Editing a nanobody against a Pedobacter response regulatory domain

A phenylalanine on a surface loop marks this site on a response regulatory domain-containing protein from Pedobacter. Beside it lie a short strand and helices bearing lysines. Every structure and outcome here is a computed picture of the interface, and none comes from an experiment.

Target: MKTKILIVDDDEMTLLIHREVLKGSEFSFGAKYFNAAKPALKFIEKNLSYELSFLILLDLEMPGMDGWQLLDHLQISPYKNNIYVVLVTASENEEDKKRAAEYEEVHGFITKPFVIDHFKMLKGIKKVIDSF

Starting nanobody: QVQLQESGGGLVQAGDSLRLSCAASGRTSGIDTMGWFRQAPGKEREFVAASSLFAFYGDSVKGRFTISRNNAKNTVYLQMNSLKPEDTAVYYCVADVPGPDSEYGSWSSDEYWGQGTQVTVSS

Numbering runs sequentially along each chain, without an antibody scheme. At the start, the binder's Thr33, Phe37, Ala50, Val94 and Asp96 surround that phenylalanine, the target's Phe29, while CDR3 follows the neighboring strand. Each design is made from and compared with the baseline, the best design so far.

Q: What do Phe54Arg in CDR2 and Ser109Asn in CDR3 do together?

A: They are predicted to improve binding. Phe54 has no steady contact, whereas arginine reaches the target's Ile116. Asn109 keeps serine's contacts with the target's Gly30 and Ala31, and its amide adds a hydrogen bond to the Ser28 backbone. Either edit could be responsible, and both enter the baseline.

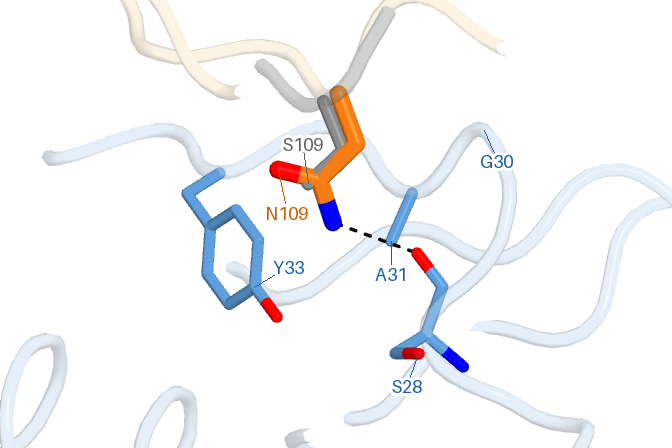
Ser109Asn near the target's Ser28, Gly30 and Ala31, with the old side chain gray, the new one orange and target residues blue. Dashes in these pictures mark polar contacts in a single prediction; some don't hold up in repeat predictions, and the text doesn't count them.

Q: How does Pro98Tyr in CDR3 fare?

A: Predicted affinity is about the same. Proline has no steady contact, and tyrosine lies against the target's Arg19 and Tyr33. However, the binder's Trp107 loses its packing against Tyr33, so gain and loss may cancel. The baseline stays.

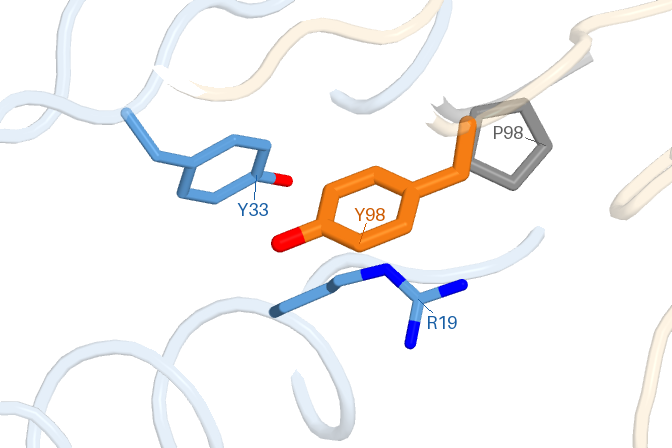
Pro98Tyr with the target's Arg19 and Tyr33.

Q: What about Phe56Tyr in CDR2 with Gly105Ile in CDR3?

A: The calculation shows no real preference. Tyr56 keeps phenylalanine's contacts with the target's Gly24 and Ser25 but loses Ile116 and Phe119. Ile105 reaches the target's Phe34 and Phe43, where glycine only grazes Asn35. Hydrophobic contact seems to be traded between patches, and neither edit is kept.

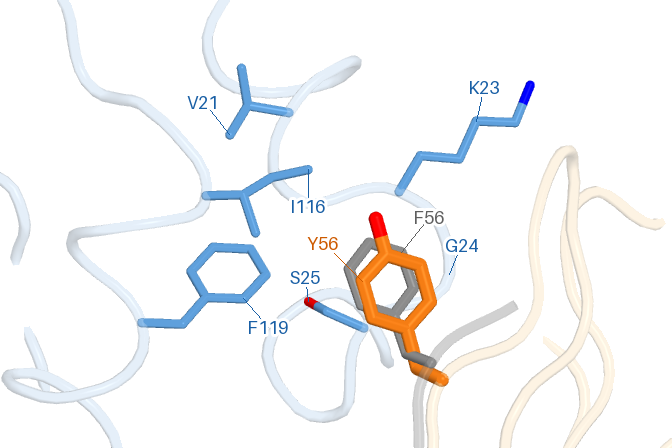
Phe56Tyr with the target's Gly24, Ser25, Ile116 and Phe119.

Q: What follows from Trp107Asn in CDR3?

A: The edit is predicted to impair binding. Tryptophan rests against the target's Tyr33 and pairs with its backbone. Asparagine loses both interactions, leaving a hydrogen bond from its backbone to the target's Arg19. Neighboring binder residues form new hydrogen bonds, but these apparently cannot replace a broad aromatic ring. Trp107 stays.

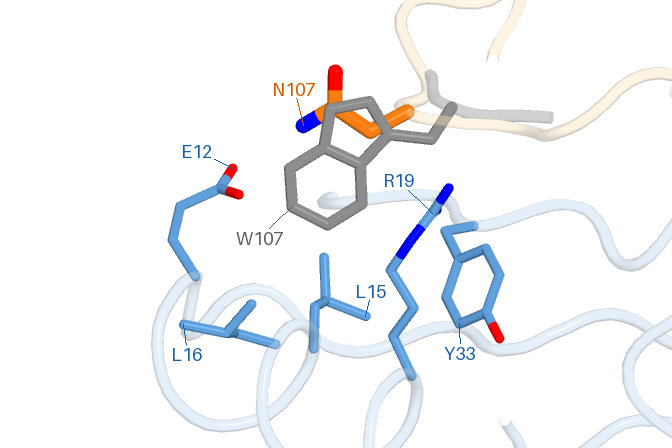
Trp107Asn with the target's Leu15, Leu16, Arg19 and Tyr33.

Q: How does Ala55Thr in CDR2 compare?

A: It is favored by the calculation and joins the baseline. Neither alanine nor threonine touches the target steadily, so the contacts do not explain the gain. An effect on loop shape is one possibility.

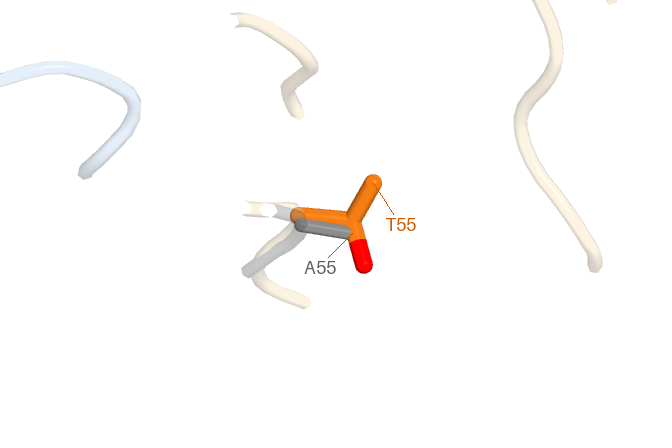
Ala55Thr, with no target residue close enough to draw.

Q: What happens with Tyr104Ile and Asn109Arg, both in CDR3?

A: Predicted affinity is far lower, and the binder cannot be placed reliably. In the baseline, Tyr104 covers the target's Phe34, Pro39, Lys42 and Phe43, while Asn109 bonds to the Ser28 and Ala31 backbones. Isoleucine may cover too little, or arginine may crowd the strand. The pair is dropped.

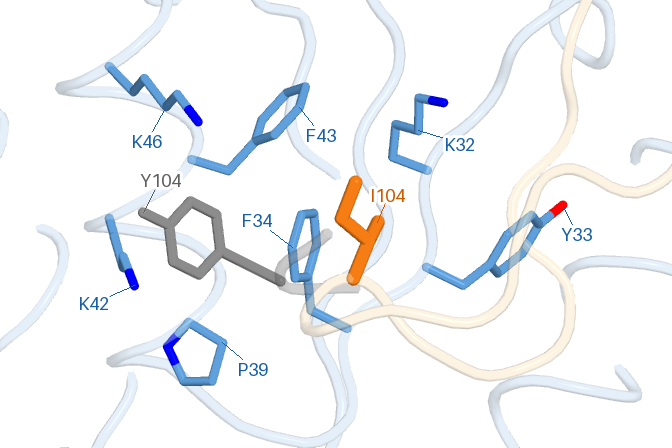
Tyr104Ile with the target's Phe34, Pro39, Lys42 and Phe43.

Q: What does Pro98Tyr do with Thr55 in the baseline?

A: Here it is disfavored by the calculation. Tyrosine again meets the target's Arg19 and Tyr33, but the binder's Trp107 now loses its packing against both. The rings may be competing for one surface, so an added contact need not be a net gain. Proline remains.

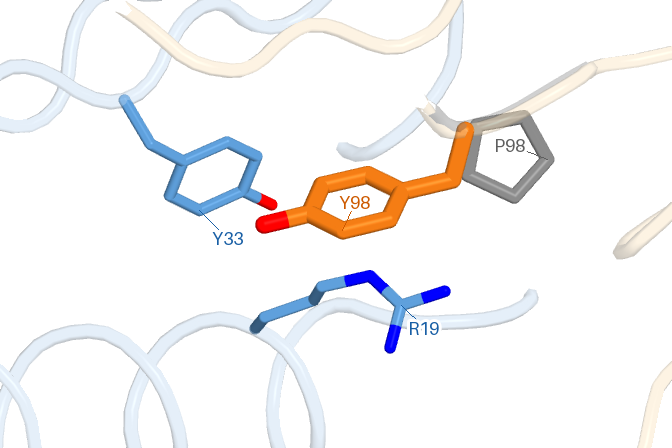
Pro98Tyr beside the target's Arg19 and Tyr33.

Q: How do Asp32Thr and Gly35Arg in CDR1 fare?

A: The pair is predicted to impair binding severely, and no dependable pose emerges. Asp32 normally lies against the target's Lys23, and Gly35 just brushes the target's Phe29. Threonine removes a charge suited to lysine, and arginine may fill space the phenylalanine needs. Their effects cannot be separated, and neither is kept.

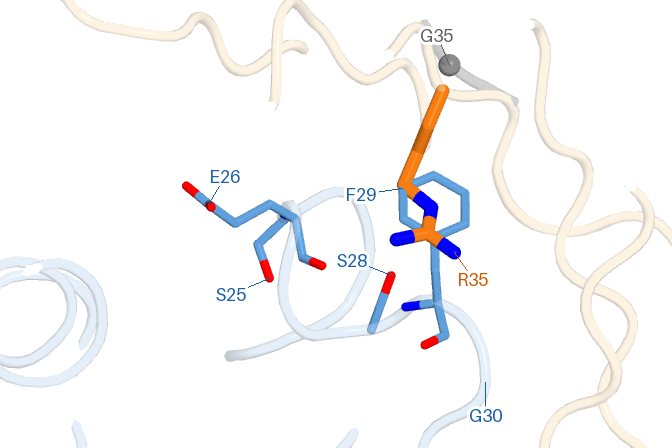
Gly35Arg, laid onto the earlier design's pose, near the target's Ser28, Phe29 and Gly30.

Q: What about Thr33Tyr in CDR1 with Asp101Lys in CDR3?

A: The calculation strongly disfavors them and leaves the pose uncertain. Thr33 fits against the target's Gly24 and Phe29, where tyrosine may be too large. Asp101 forms a salt bridge with the target's Lys32, which another lysine would be expected to repel. Either could account for the loss, and the baseline stands.

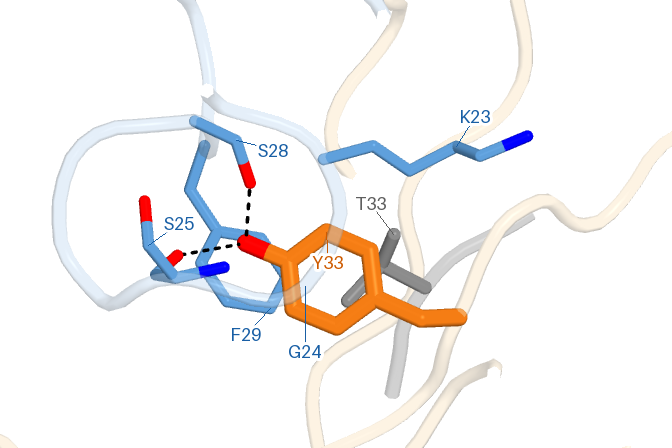
Thr33Tyr with the target's Gly24, Ser25 and Phe29.

Q: What does Phe56Thr in CDR2 do?

A: Predicted affinity is higher. Threonine gives up the ring's packing against the target's Gly24, Ser25, Ile116 and Phe119, and instead hydrogen bonds to the Gly24 backbone. The binder's Arg54 gains a bond to the target's Lys23 backbone, and Asn109 one to Ser28, although Asp96 loses its bonds to the target backbone. A small polar residue may let CDR2 settle closer. Thr56 enters the baseline.

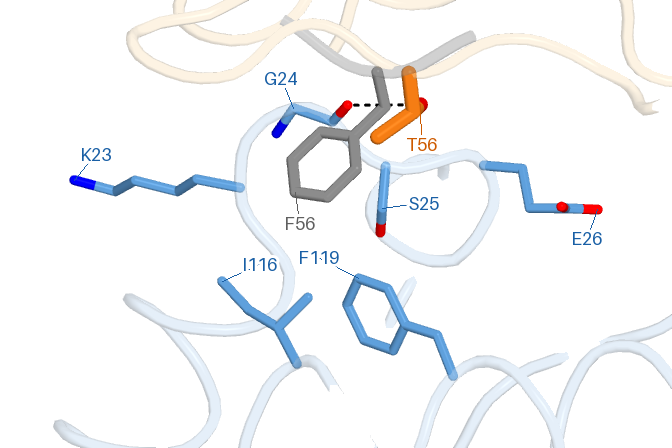
Phe56Thr with the target's Lys23, Gly24, Ser25, Ile116 and Phe119.

Q: How do Val94Glu and Glu103Tyr in CDR3 compare?

A: Predicted affinity drops sharply. Glu94 touches the target's Phe29 as valine does, but puts a charge against a nonpolar ring. Tyr103 loses glutamate's salt bridge with the target's Lys46 and finds no steady replacement. Both are plausible costs, and both edits are discarded.

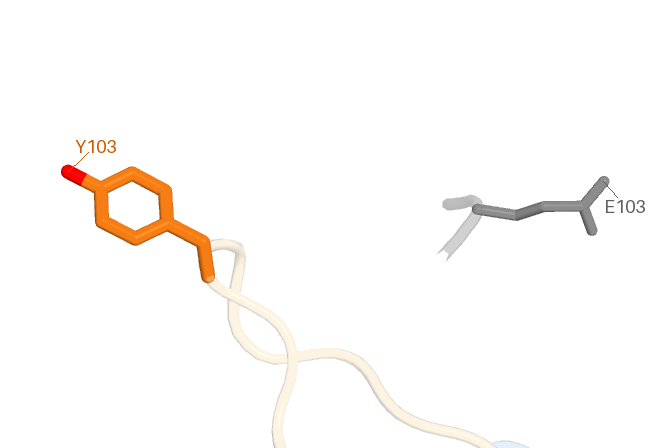
Glu103Tyr, with the old binder laid onto the new pose and no target residue close enough to draw.

Q: What comes of Gly105Ala in CDR3?

A: Predicted binding is essentially unchanged. Glycine skims the target's Tyr33 and Phe34, while the added methyl group meets Lys32 and Phe34. There seems to be room here but little to gain, and glycine stays.

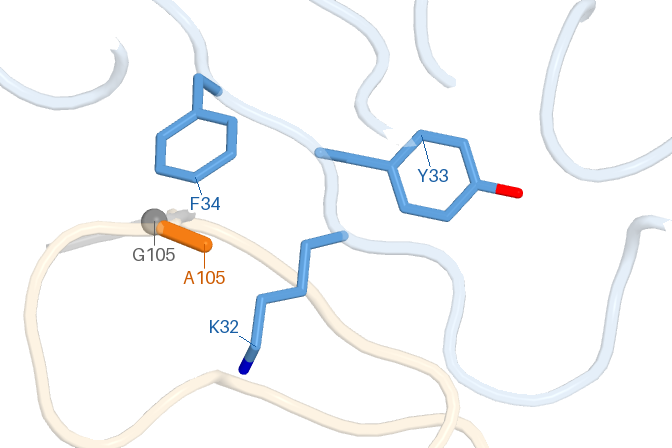
Gly105Ala with the target's Lys32, Tyr33 and Phe34.

Q: And Val94Ile in CDR3?

A: It is predicted to impair binding. Isoleucine touches the target's Phe29 just as valine does, but the binder's Glu111 loses contact with that ring. The pocket may be too snug for an extra carbon, which would also fit the result with the longer glutamate. Valine is retained.

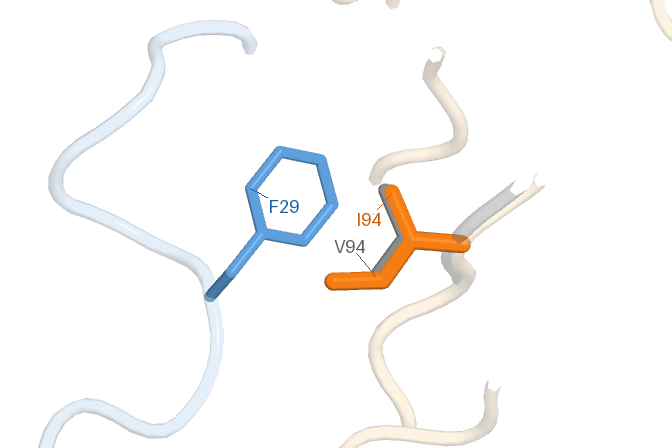
Val94Ile with the target's Phe29.

Q: What happens with Ser51Lys in CDR2 and Tyr104Arg in CDR3?

A: The pair is heavily disfavored by the calculation. Position 51 hardly meets the target's Gly24 either way. Arg104 only grazes the target's Pro39, losing tyrosine's hold on Lys42, Phe43 and Lys46, and the binder's Glu103 loses its salt bridge. A positive charge probably suits these lysines poorly, though Lys51 may contribute. Neither edit is kept.

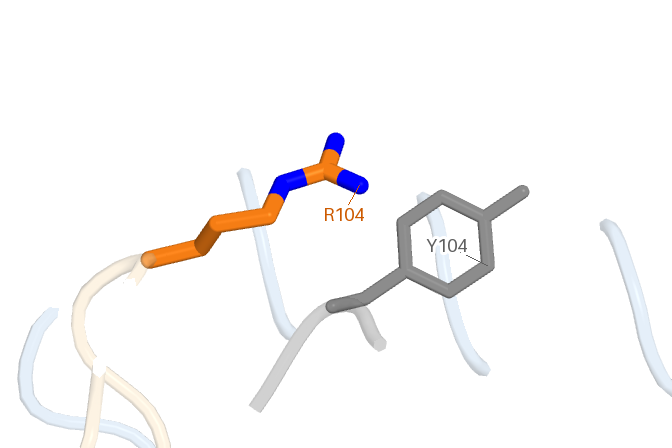
Tyr104Arg, with the old binder laid onto the new pose and no target residue close enough to draw.

Q: How do Asp96Glu and Asn109Ser in CDR3 fare?

A: Predicted affinity is much lower. Glu96 still touches the target's Phe29 but lacks aspartate's hydrogen bond to Ser28. Ser109 keeps the backbone pairing with the target's Ala31 but loses asparagine's bonds to Ser28 and Gly30. The polar network around this loop thins, and the baseline holds.

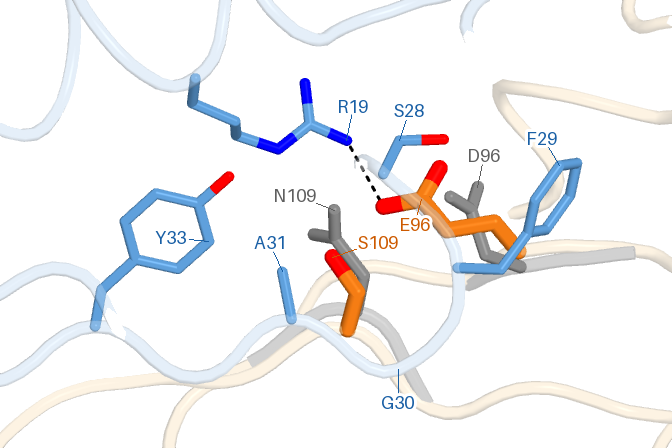
Asn109Ser and Asp96Glu with the target's Ser28, Phe29, Gly30 and Ala31.

Q: What does Asp101Phe in CDR3 do?

A: The calculation disfavors it. The salt bridge with the target's Lys32 disappears, and the ring finds no steady partner. This suggests that the position benefits from negative charge more than from hydrophobic bulk. Aspartate stays.

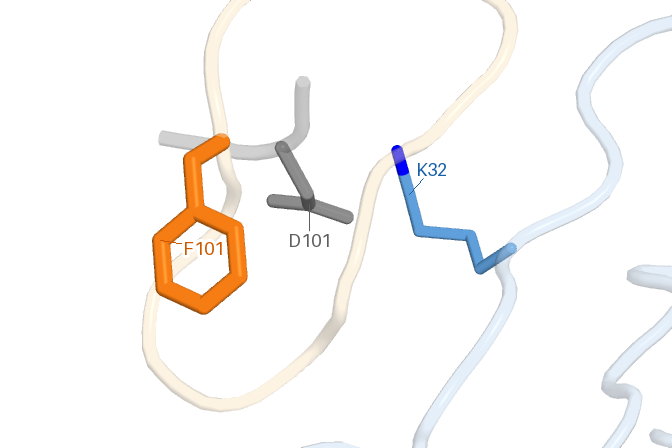
Asp101Phe with the target's Lys32.

Q: What about Asp96Glu alone?

A: It is predicted to impair binding greatly, so it could by itself explain the loss seen with Asn109Ser. Glutamate keeps aspartate's contacts with the target's Ser28 and Phe29 and adds a bond to the Gly30 backbone. Yet the binder's Thr33, Ala50 and Asn109 lose contacts with the target's Gly24, Ser25 and Ser28, respectively. The longer side chain may push the loop out of its seat. Asp96 remains.

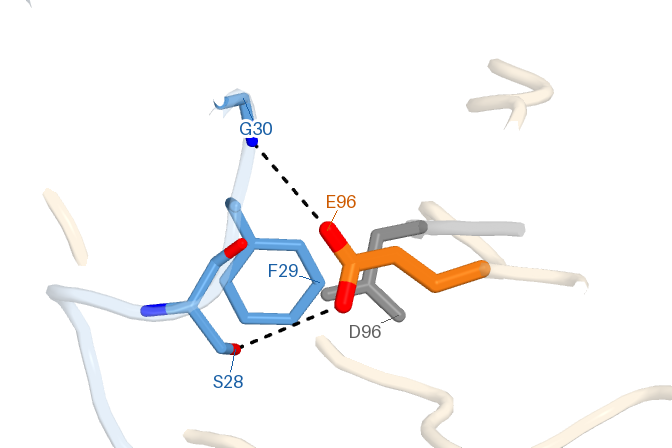
Asp96Glu with the target's Ser28, Phe29 and Gly30.

The best design overall carries Phe54Arg, Ala55Thr, Phe56Thr and Ser109Asn. Its interface is modelled with confidence, and its predicted affinity is far higher than that of the start.

Final nanobody: QVQLQESGGGLVQAGDSLRLSCAASGRTSGIDTMGWFRQAPGKEREFVAASSLRTTYGDSVKGRFTISRNNAKNTVYLQMNSLKPEDTAVYYCVADVPGPDSEYGSWSNDEYWGQGTQVTVSS

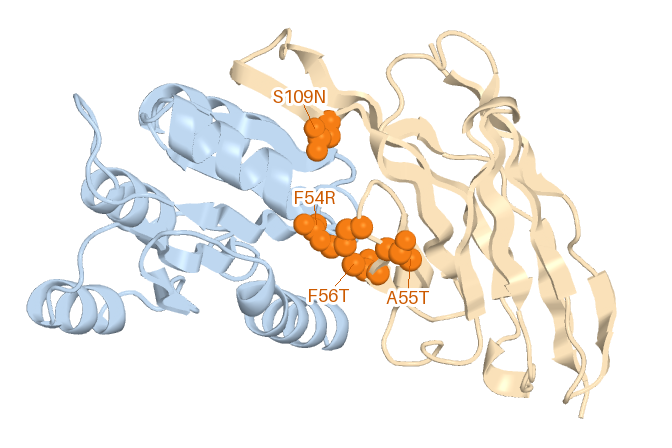
The final complex, with the target pale blue, the binder pale orange and side chains that differ from the start as orange spheres.

Against this target, the predictions favor a close fit around its Phe29, lined by the binder's Thr33, Phe37, Ala50, Val94 and Asp96. Even slightly longer side chains at 94 and 96 are disfavored. Along the target's loop, they favor hydrogen-bonding residues, namely a small threonine at binder position 56 and, with credit shared, Arg54 and Asn109. Thr55 is favored for reasons the contacts do not show.

Further along the site, the predictions favor aromatic rings in the binder, with Trp107 against the target's Arg19 and Tyr33, and Tyr104 against its Pro39, Lys42 and Phe43. The binder's acidic Asp32, Asp101 and Glu103 face the target's Lys23, Lys32 and Lys46, although only Asp101 is tested alone. The changes to avoid are extra bulk or charge in the Phe29 pocket, positive charges facing the target's lysines, and new rings that displace Trp107.